Designing a minibinder for a Lactobacillus crispatus RelE/StbE toxin

The target is an mRNA interferase toxin of the RelE/StbE family, from a type II toxin-antitoxin system in Lactobacillus crispatus. The site spans helices, loops and a short stretch of strand, with a hydrophobic patch beside a run of acidic side chains.

Target sequence: MKRRELRYEEACKKDLKFLSKVDRTIITDVKAAVDILLDYELLPDEYKDHPLQRLYSGYNDFHVRDPEKGEKPDDKNDVVIYKLQNSGKKLLLVRVGSHLKLFHDQYSSK

Starting binder, 65 residues: SMTDAERQARLYELRFEALVLPRRIRKQERKIKRKGGKASTADRDKLAQLRLEHAAVEAEIAELE

The binder lays its first helix across this site. At one end, its Tyr12, Phe16, Leu19 and Val20 cover the patch formed by target Ile36, Tyr40 and Pro44. Further along, its Arg23, Arg24, Arg26, Lys27, Arg30 and Arg34 face target Asp29, Glu46, Asp66 and Glu68. All structures and binding changes here are computed, and none has been measured. Each candidate makes one or more swaps in the best design so far and is compared with it.

1. If we introduce E53Q, we can expect steady binding. Position 53 is on the binder's second helix, and neither glutamate nor glutamine makes lasting contact with the target, which probably explains why removing the charge matters so little. We keep the starting design.

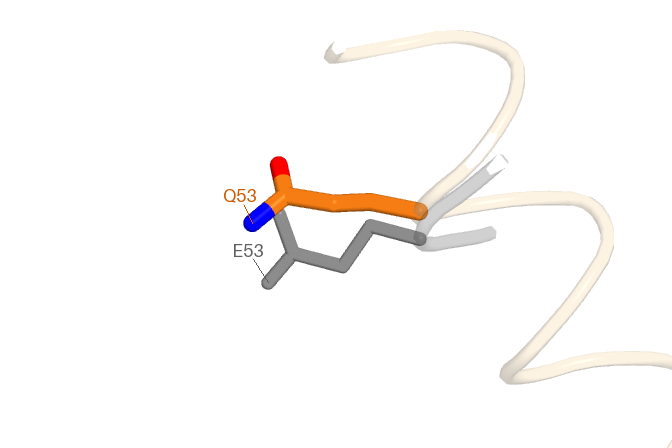
E53Q, with no target residue near enough to draw; close-ups show the old side chain in gray, the new one in orange and target residues in blue. Here and below, any dashes link polar atoms that lie close in one sampled model; the text counts only contacts that most of the models share.

2. The R26Y variant's affinity is estimated to be far lower than that of the starting design. Binder Arg26 rests against target Thr28 and forms a salt bridge with Asp29, whereas tyrosine finds no stable partner. Binder Arg23 also loses its bridge to target Glu46, and binder Arg30 leaves target Asp29 and Arg65 for Glu68. Removing this charge seems to unsettle the surrounding network, and the swap is dropped.

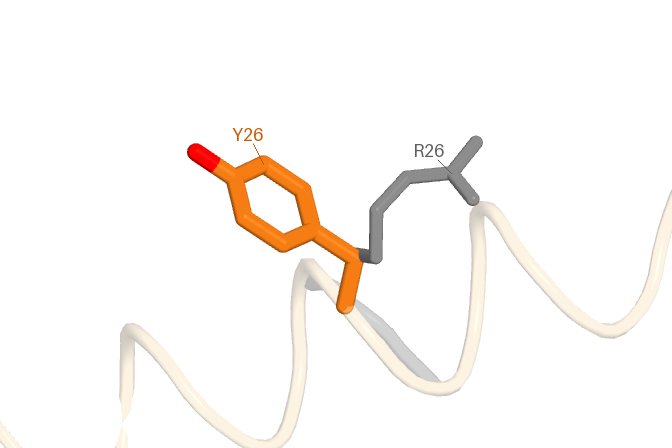
R26Y, with the old binder overlaid on the new pose and no target residue near enough to draw.

3. The predicted affinity of the Y12K variant, set against the starting design, comes out behind. Lysine preserves the packing and the main-chain hydrogen bond that binder Tyr12 makes with target Tyr40, but loses the hydrogen bond to the backbone of target Asp39. Its long carbon chain may be a partial substitute for the ring. Tyrosine stays.

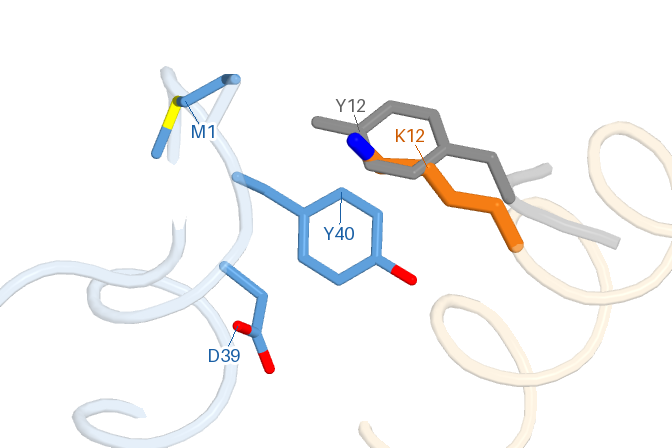
Y12K beside target Met1, Asp39 and Tyr40.

4. Following Y12I, the binder is expected to hold the target much less tightly. Where tyrosine engages target Asp39 and Tyr40, the isoleucine variant cannot be placed reliably, so its contacts are unknown. A short, branched side chain with no hydroxyl plausibly lacks the reach for this spot, and we again keep tyrosine.

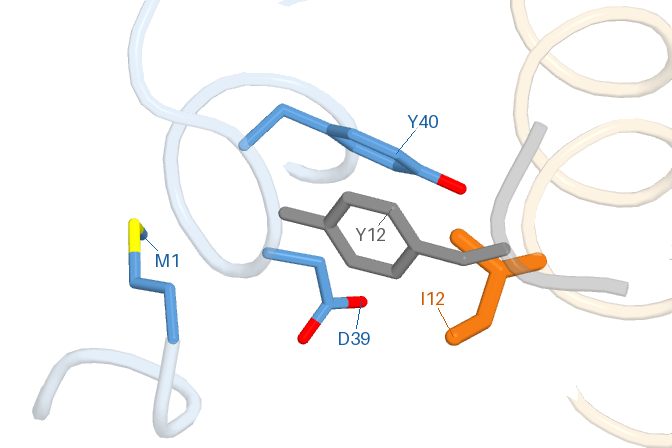
Y12I beside target Met1, Asp39 and Tyr40.

5. What happens to predicted binding with R23Y is that it goes up. In the middle of the binder's contact face, tyrosine keeps arginine's packing against target Tyr47 and its hydrogen bond to the Val64 backbone, and adds packing against Asp29. The salt bridge to target Glu46 goes, as does the one between binder Lys27 and target Asp66. A rigid ring with a polar tip apparently fits well enough to outweigh those losses. This becomes the best design so far.

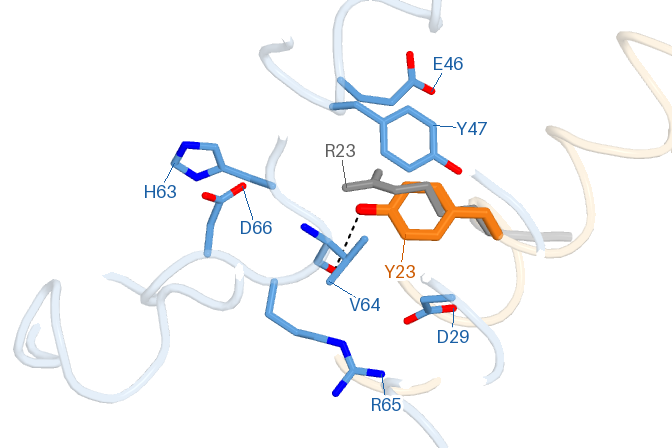
R23Y among target Asp29, Glu46, Tyr47, Val64 and Asp66.

6. If we introduce F16Y+R26E+D43E, the prediction is much looser binding. Binder Tyr16 trades contact with target Pro44 for a hydrogen bond to the Leu42 backbone, while binder position 43, on the second helix, stays out of contact. Binder Glu26 puts a negative charge beside target Asp29 where a salt bridge used to be, and binder Arg30 slips off target Arg65. Repulsion is the likeliest cause, given candidate 2, though the swaps are not separated here. None is kept.

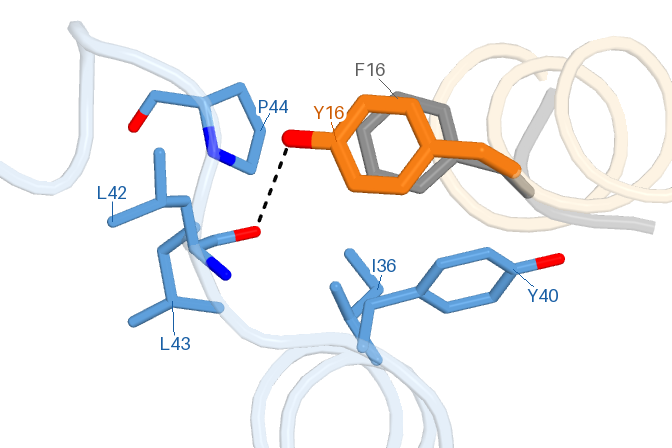
F16Y with target Ile36, Tyr40, Leu42 and Pro44.

7. The F16W+V20A+R24M variant's affinity is estimated to be close to that of the best design so far. Binder Trp16 loses target Ile36 but hydrogen bonds to the Leu42 backbone, and binder Ala20 still touches target Pro44. Binder Met24 lies against target Glu46 in place of a salt bridge. Binder Tyr23 also gains contact with that glutamate while losing its bond to target Val64. Gains and losses may cancel, and the set is not carried forward.

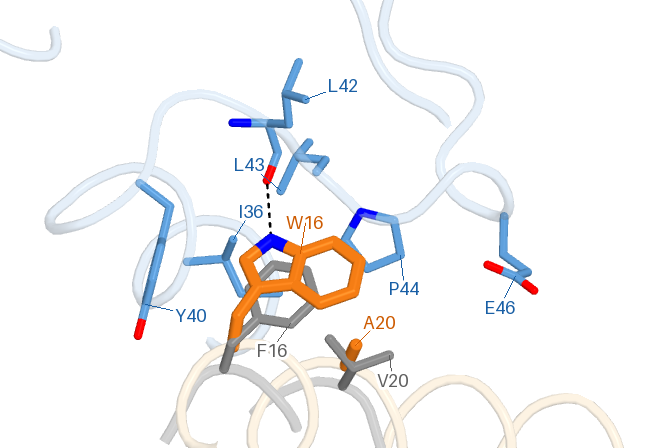
F16W+V20A with target Ile36, Tyr40, Leu42, Pro44 and Glu46.

8. The computed affinity of L19I+R24K+R30W, set against the best design so far, comes out far behind. Beforehand, binder Leu19 touches target Asp35 and Ile36, and binder Arg24 and Arg30 pair with target Glu46 and Asp29, respectively. Afterwards there is no trustworthy arrangement of the complex to inspect. The swaps are spread along the helix and any could be responsible, so all are discarded.

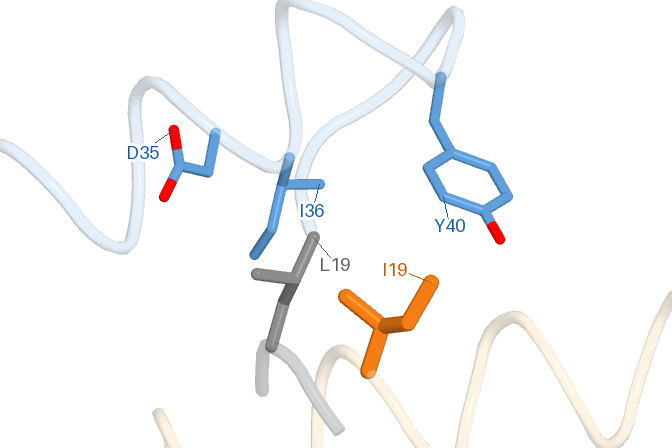
L19I near target Asp35, Ile36 and Tyr40.

9. Following F16L+R30K+R34Q, the design is predicted to bind far less tightly. Binder Leu16 retains the contacts of phenylalanine. Binder Lys30, however, loses the bridge to target Asp29 and the packing against Arg65 while staying near the latter's positive charge, and binder Gln34 touches target Glu68 without a salt bridge. The lost charge pairs look like the cause, although this candidate cannot apportion it. We keep none of the swaps.

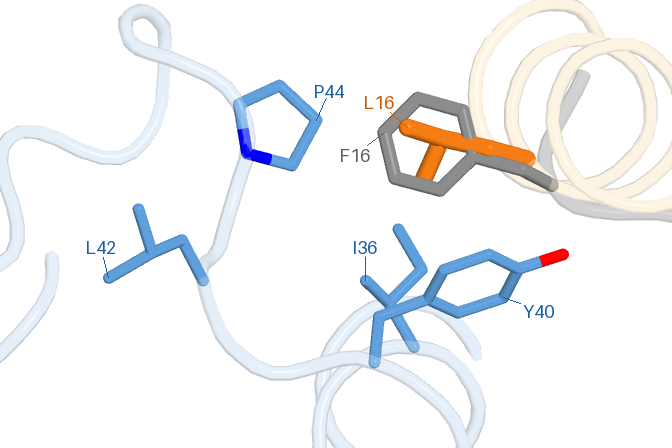
F16L with target Ile36, Tyr40, Leu42 and Pro44.

10. With L19T, modelled binding goes down sharply. Binder Leu19 sits against target Asp35 and Ile36, and the threonine variant yields no dependable binding geometry. Threonine is smaller and more polar, and like the isoleucine in candidate 8 it branches at the beta carbon, which helices tend to disfavor. Either lost packing or a less stable helix could explain the result. Leucine stays.

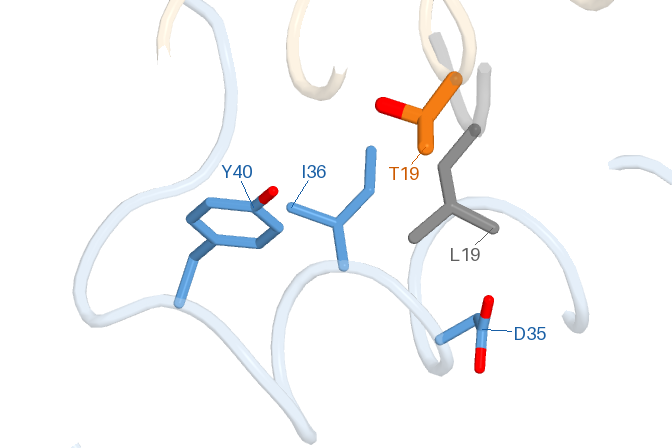
L19T near target Asp35, Ile36 and Tyr40.

11. If we introduce R34S, we can expect binding to hold steady. Binder Arg34 leans on target Glu68 and forms a salt bridge with it, while serine only grazes it. This pair lies at the edge of the interface, where water may weaken its contribution. The swap is not adopted, but it shifts suspicion in candidate 9 toward R30K.

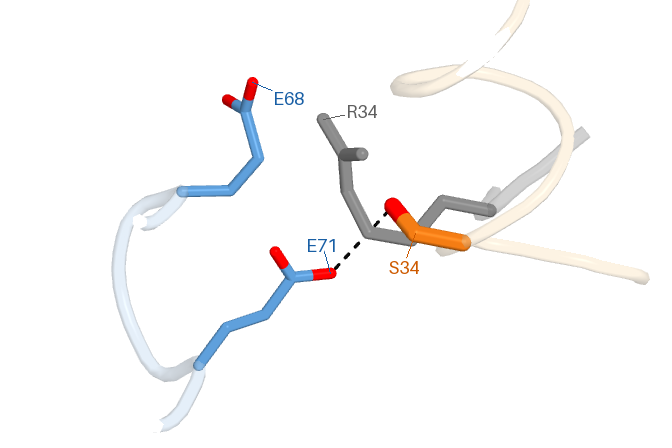
R34S near target Glu68 and Glu71.

12. The K27H variant's affinity is estimated to be much lower than that of the best design so far. In this background, neither lysine nor histidine at binder position 27 holds a lasting target contact. Binder Tyr23 does lose its hydrogen bond to the target Val64 backbone, but candidate 7 loses that too without a net penalty. The contacts do not explain a drop this large, and lysine is retained.

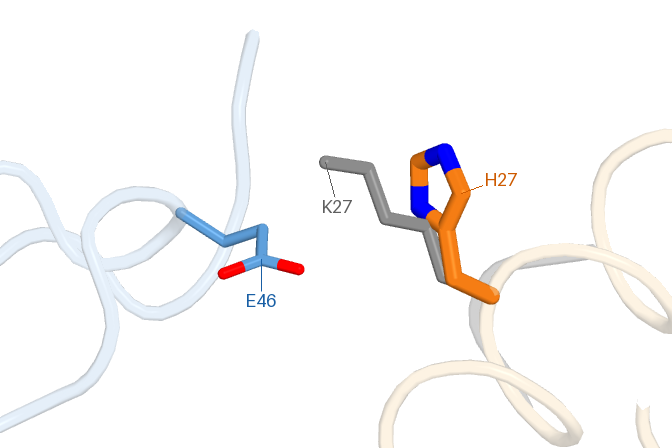
K27H near target Glu46.

13. The predicted affinity of D4E+Y23R+R34K, set against the best design so far, comes out behind. Binder position 4 stays off the target, and binder Lys34 keeps the bridge to target Glu68. Binder Arg23 pairs with target Glu46 and Asp66 but lacks tyrosine's contacts with target Asp29 and Val64, while binder Lys27 regains target Asp66. Extra salt bridges evidently do not ensure improvement, consistent with the preference for tyrosine in candidate 5. The set is dropped.

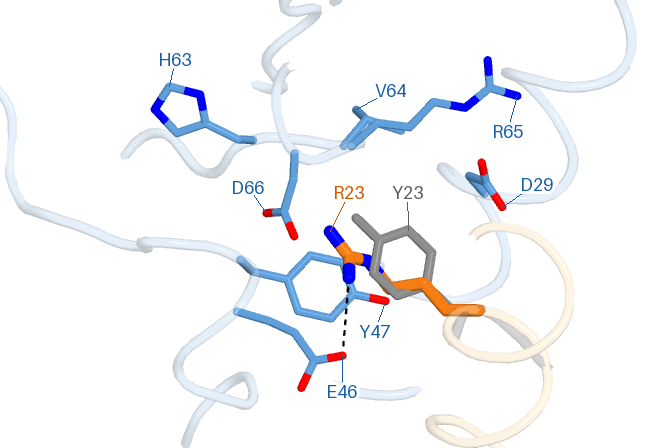
Y23R among target Asp29, Glu46, Tyr47, Val64 and Asp66.

14. Following F16Y+E53Q+E58M, the binder is expected to grip the target more tightly. Binder Tyr16 keeps its contacts with target Ile36 and Tyr40, gives up Pro44 and adds a hydrogen bond to the Leu42 backbone. Binder Gln53 and Met58, on the second helix, make no persistent target contact. The new hydroxyl is a tempting explanation, but removing negative charge from a binder that faces an acidic site could also help, so no single swap earns the credit. All three enter the best design so far.

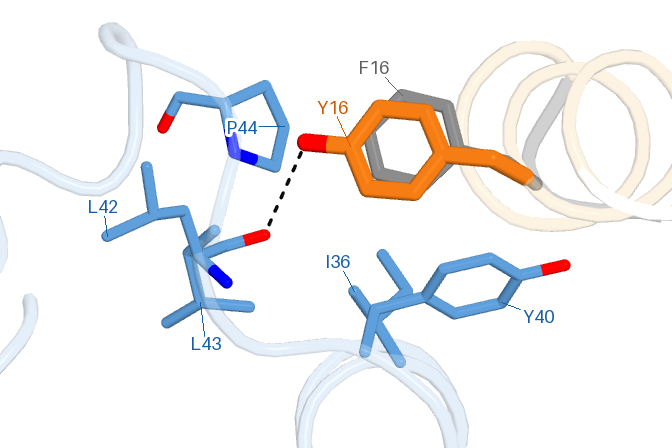
F16Y with target Ile36, Tyr40, Leu42 and Pro44.

15. What happens to computed binding with R24N is that it falls steeply. Binder Arg24 forms a salt bridge with target Glu46, and the shorter, neutral asparagine offers a hydrogen bond instead. Charge alone is an unlikely explanation, since methionine is tolerated here in candidate 7, albeit alongside other swaps. Length and helix preference, which arginine and methionine share, may matter more. Arginine stays.

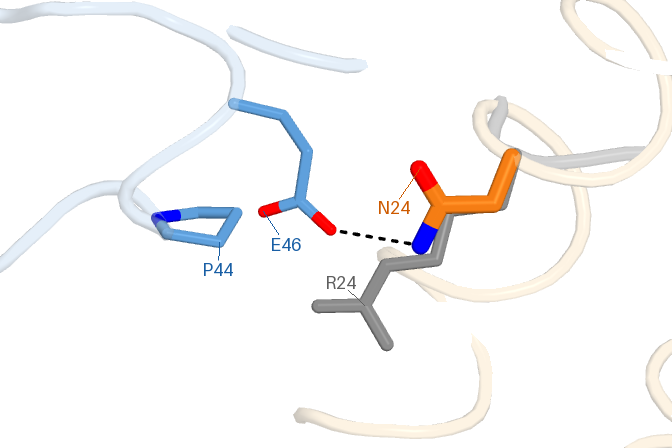
R24N beside target Pro44 and Glu46.

16. If we introduce E17Q, the prediction is essentially unchanged binding. Binder position 17 is on the first helix, but neither side chain engages the target steadily. A salt bridge appears between binder Arg34 and target Glu71 with no evident benefit, which fits a minor role for that end of the interface. The swap is left out.

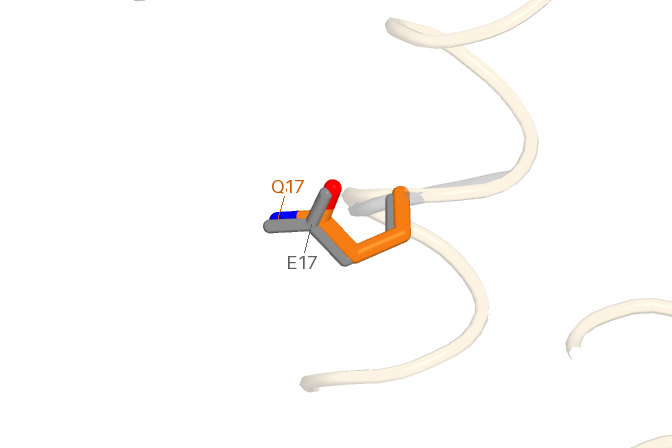
E17Q, with no target residue near enough to draw.

17. The Y16L variant's affinity is estimated to be about level with that of the best design so far. Leucine maintains the packing against target Ile36 and Tyr40 and the main-chain hydrogen bond to the latter, losing only the bond to the target Leu42 backbone. Hydrophobic coverage thus seems to be the main job here, which weakens the case for the hydroxyl in candidate 14. We continue with tyrosine.

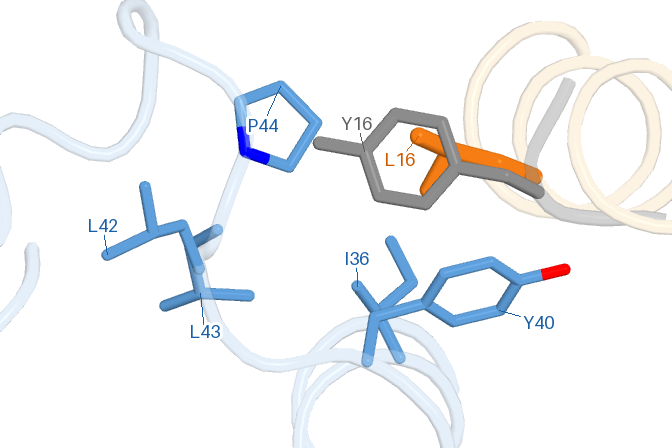
Y16L with target Ile36, Tyr40, Leu42 and Pro44.

18. The modelled affinity of the V20Y variant, set against the best design so far, comes out ahead. Binder Val20 touches only target Pro44, whereas tyrosine also reaches Tyr47 and hydrogen bonds to Glu46. Nearby, binder Tyr16 picks up target Pro44, and binder Lys27 takes over from Arg24 in pairing with target Glu46. The larger ring appears to fill space between the hydrophobic patch and the acidic region. This swap is kept.

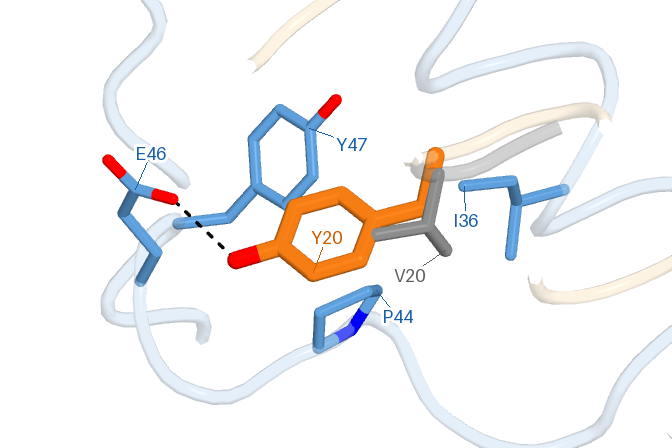
V20Y with target Ile36, Pro44, Glu46 and Tyr47.

The best design overall is candidate 18, which carries F16Y+V20Y+R23Y+E53Q+E58M and is predicted, with a confidently modelled interface, to bind far better than the start.

Final sequence: SMTDAERQARLYELRYEALYLPYRIRKQERKIKRKGGKASTADRDKLAQLRLQHAAVMAEIAELE

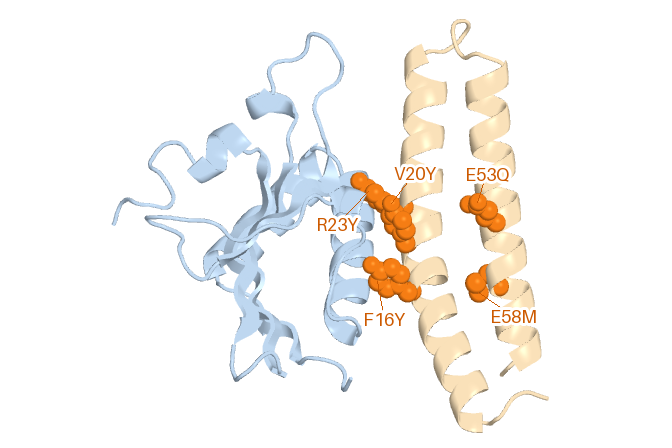
The final complex, with the target in pale blue, the binder in pale orange and side chains that differ from the start as orange spheres.

The predictions favor a helix that covers the target's hydrophobic patch, offers aromatic rings in the middle and meets the acidic region with positive charge. The clearest gains come from tyrosines at binder positions 20 and 23, which both contact target Tyr47 and hydrogen bond nearby. Over the patch, binder Tyr12 and Leu19 are worth keeping, while position 16 appears to accept several large hydrophobic side chains.

On the charged side, the predictions favor arginine at binder position 26 and probably 30, both facing target Asp29, along with a long side chain at 24 and lysine over histidine at 27. Binder positions 17, 34 and 53 tolerate the single swaps tried. The things to avoid in the binder are beta-branched residues at 12 or 19, a short polar residue at 24, loss or reversal of the charge at 26, and trading a well-seated central tyrosine for more salt bridges.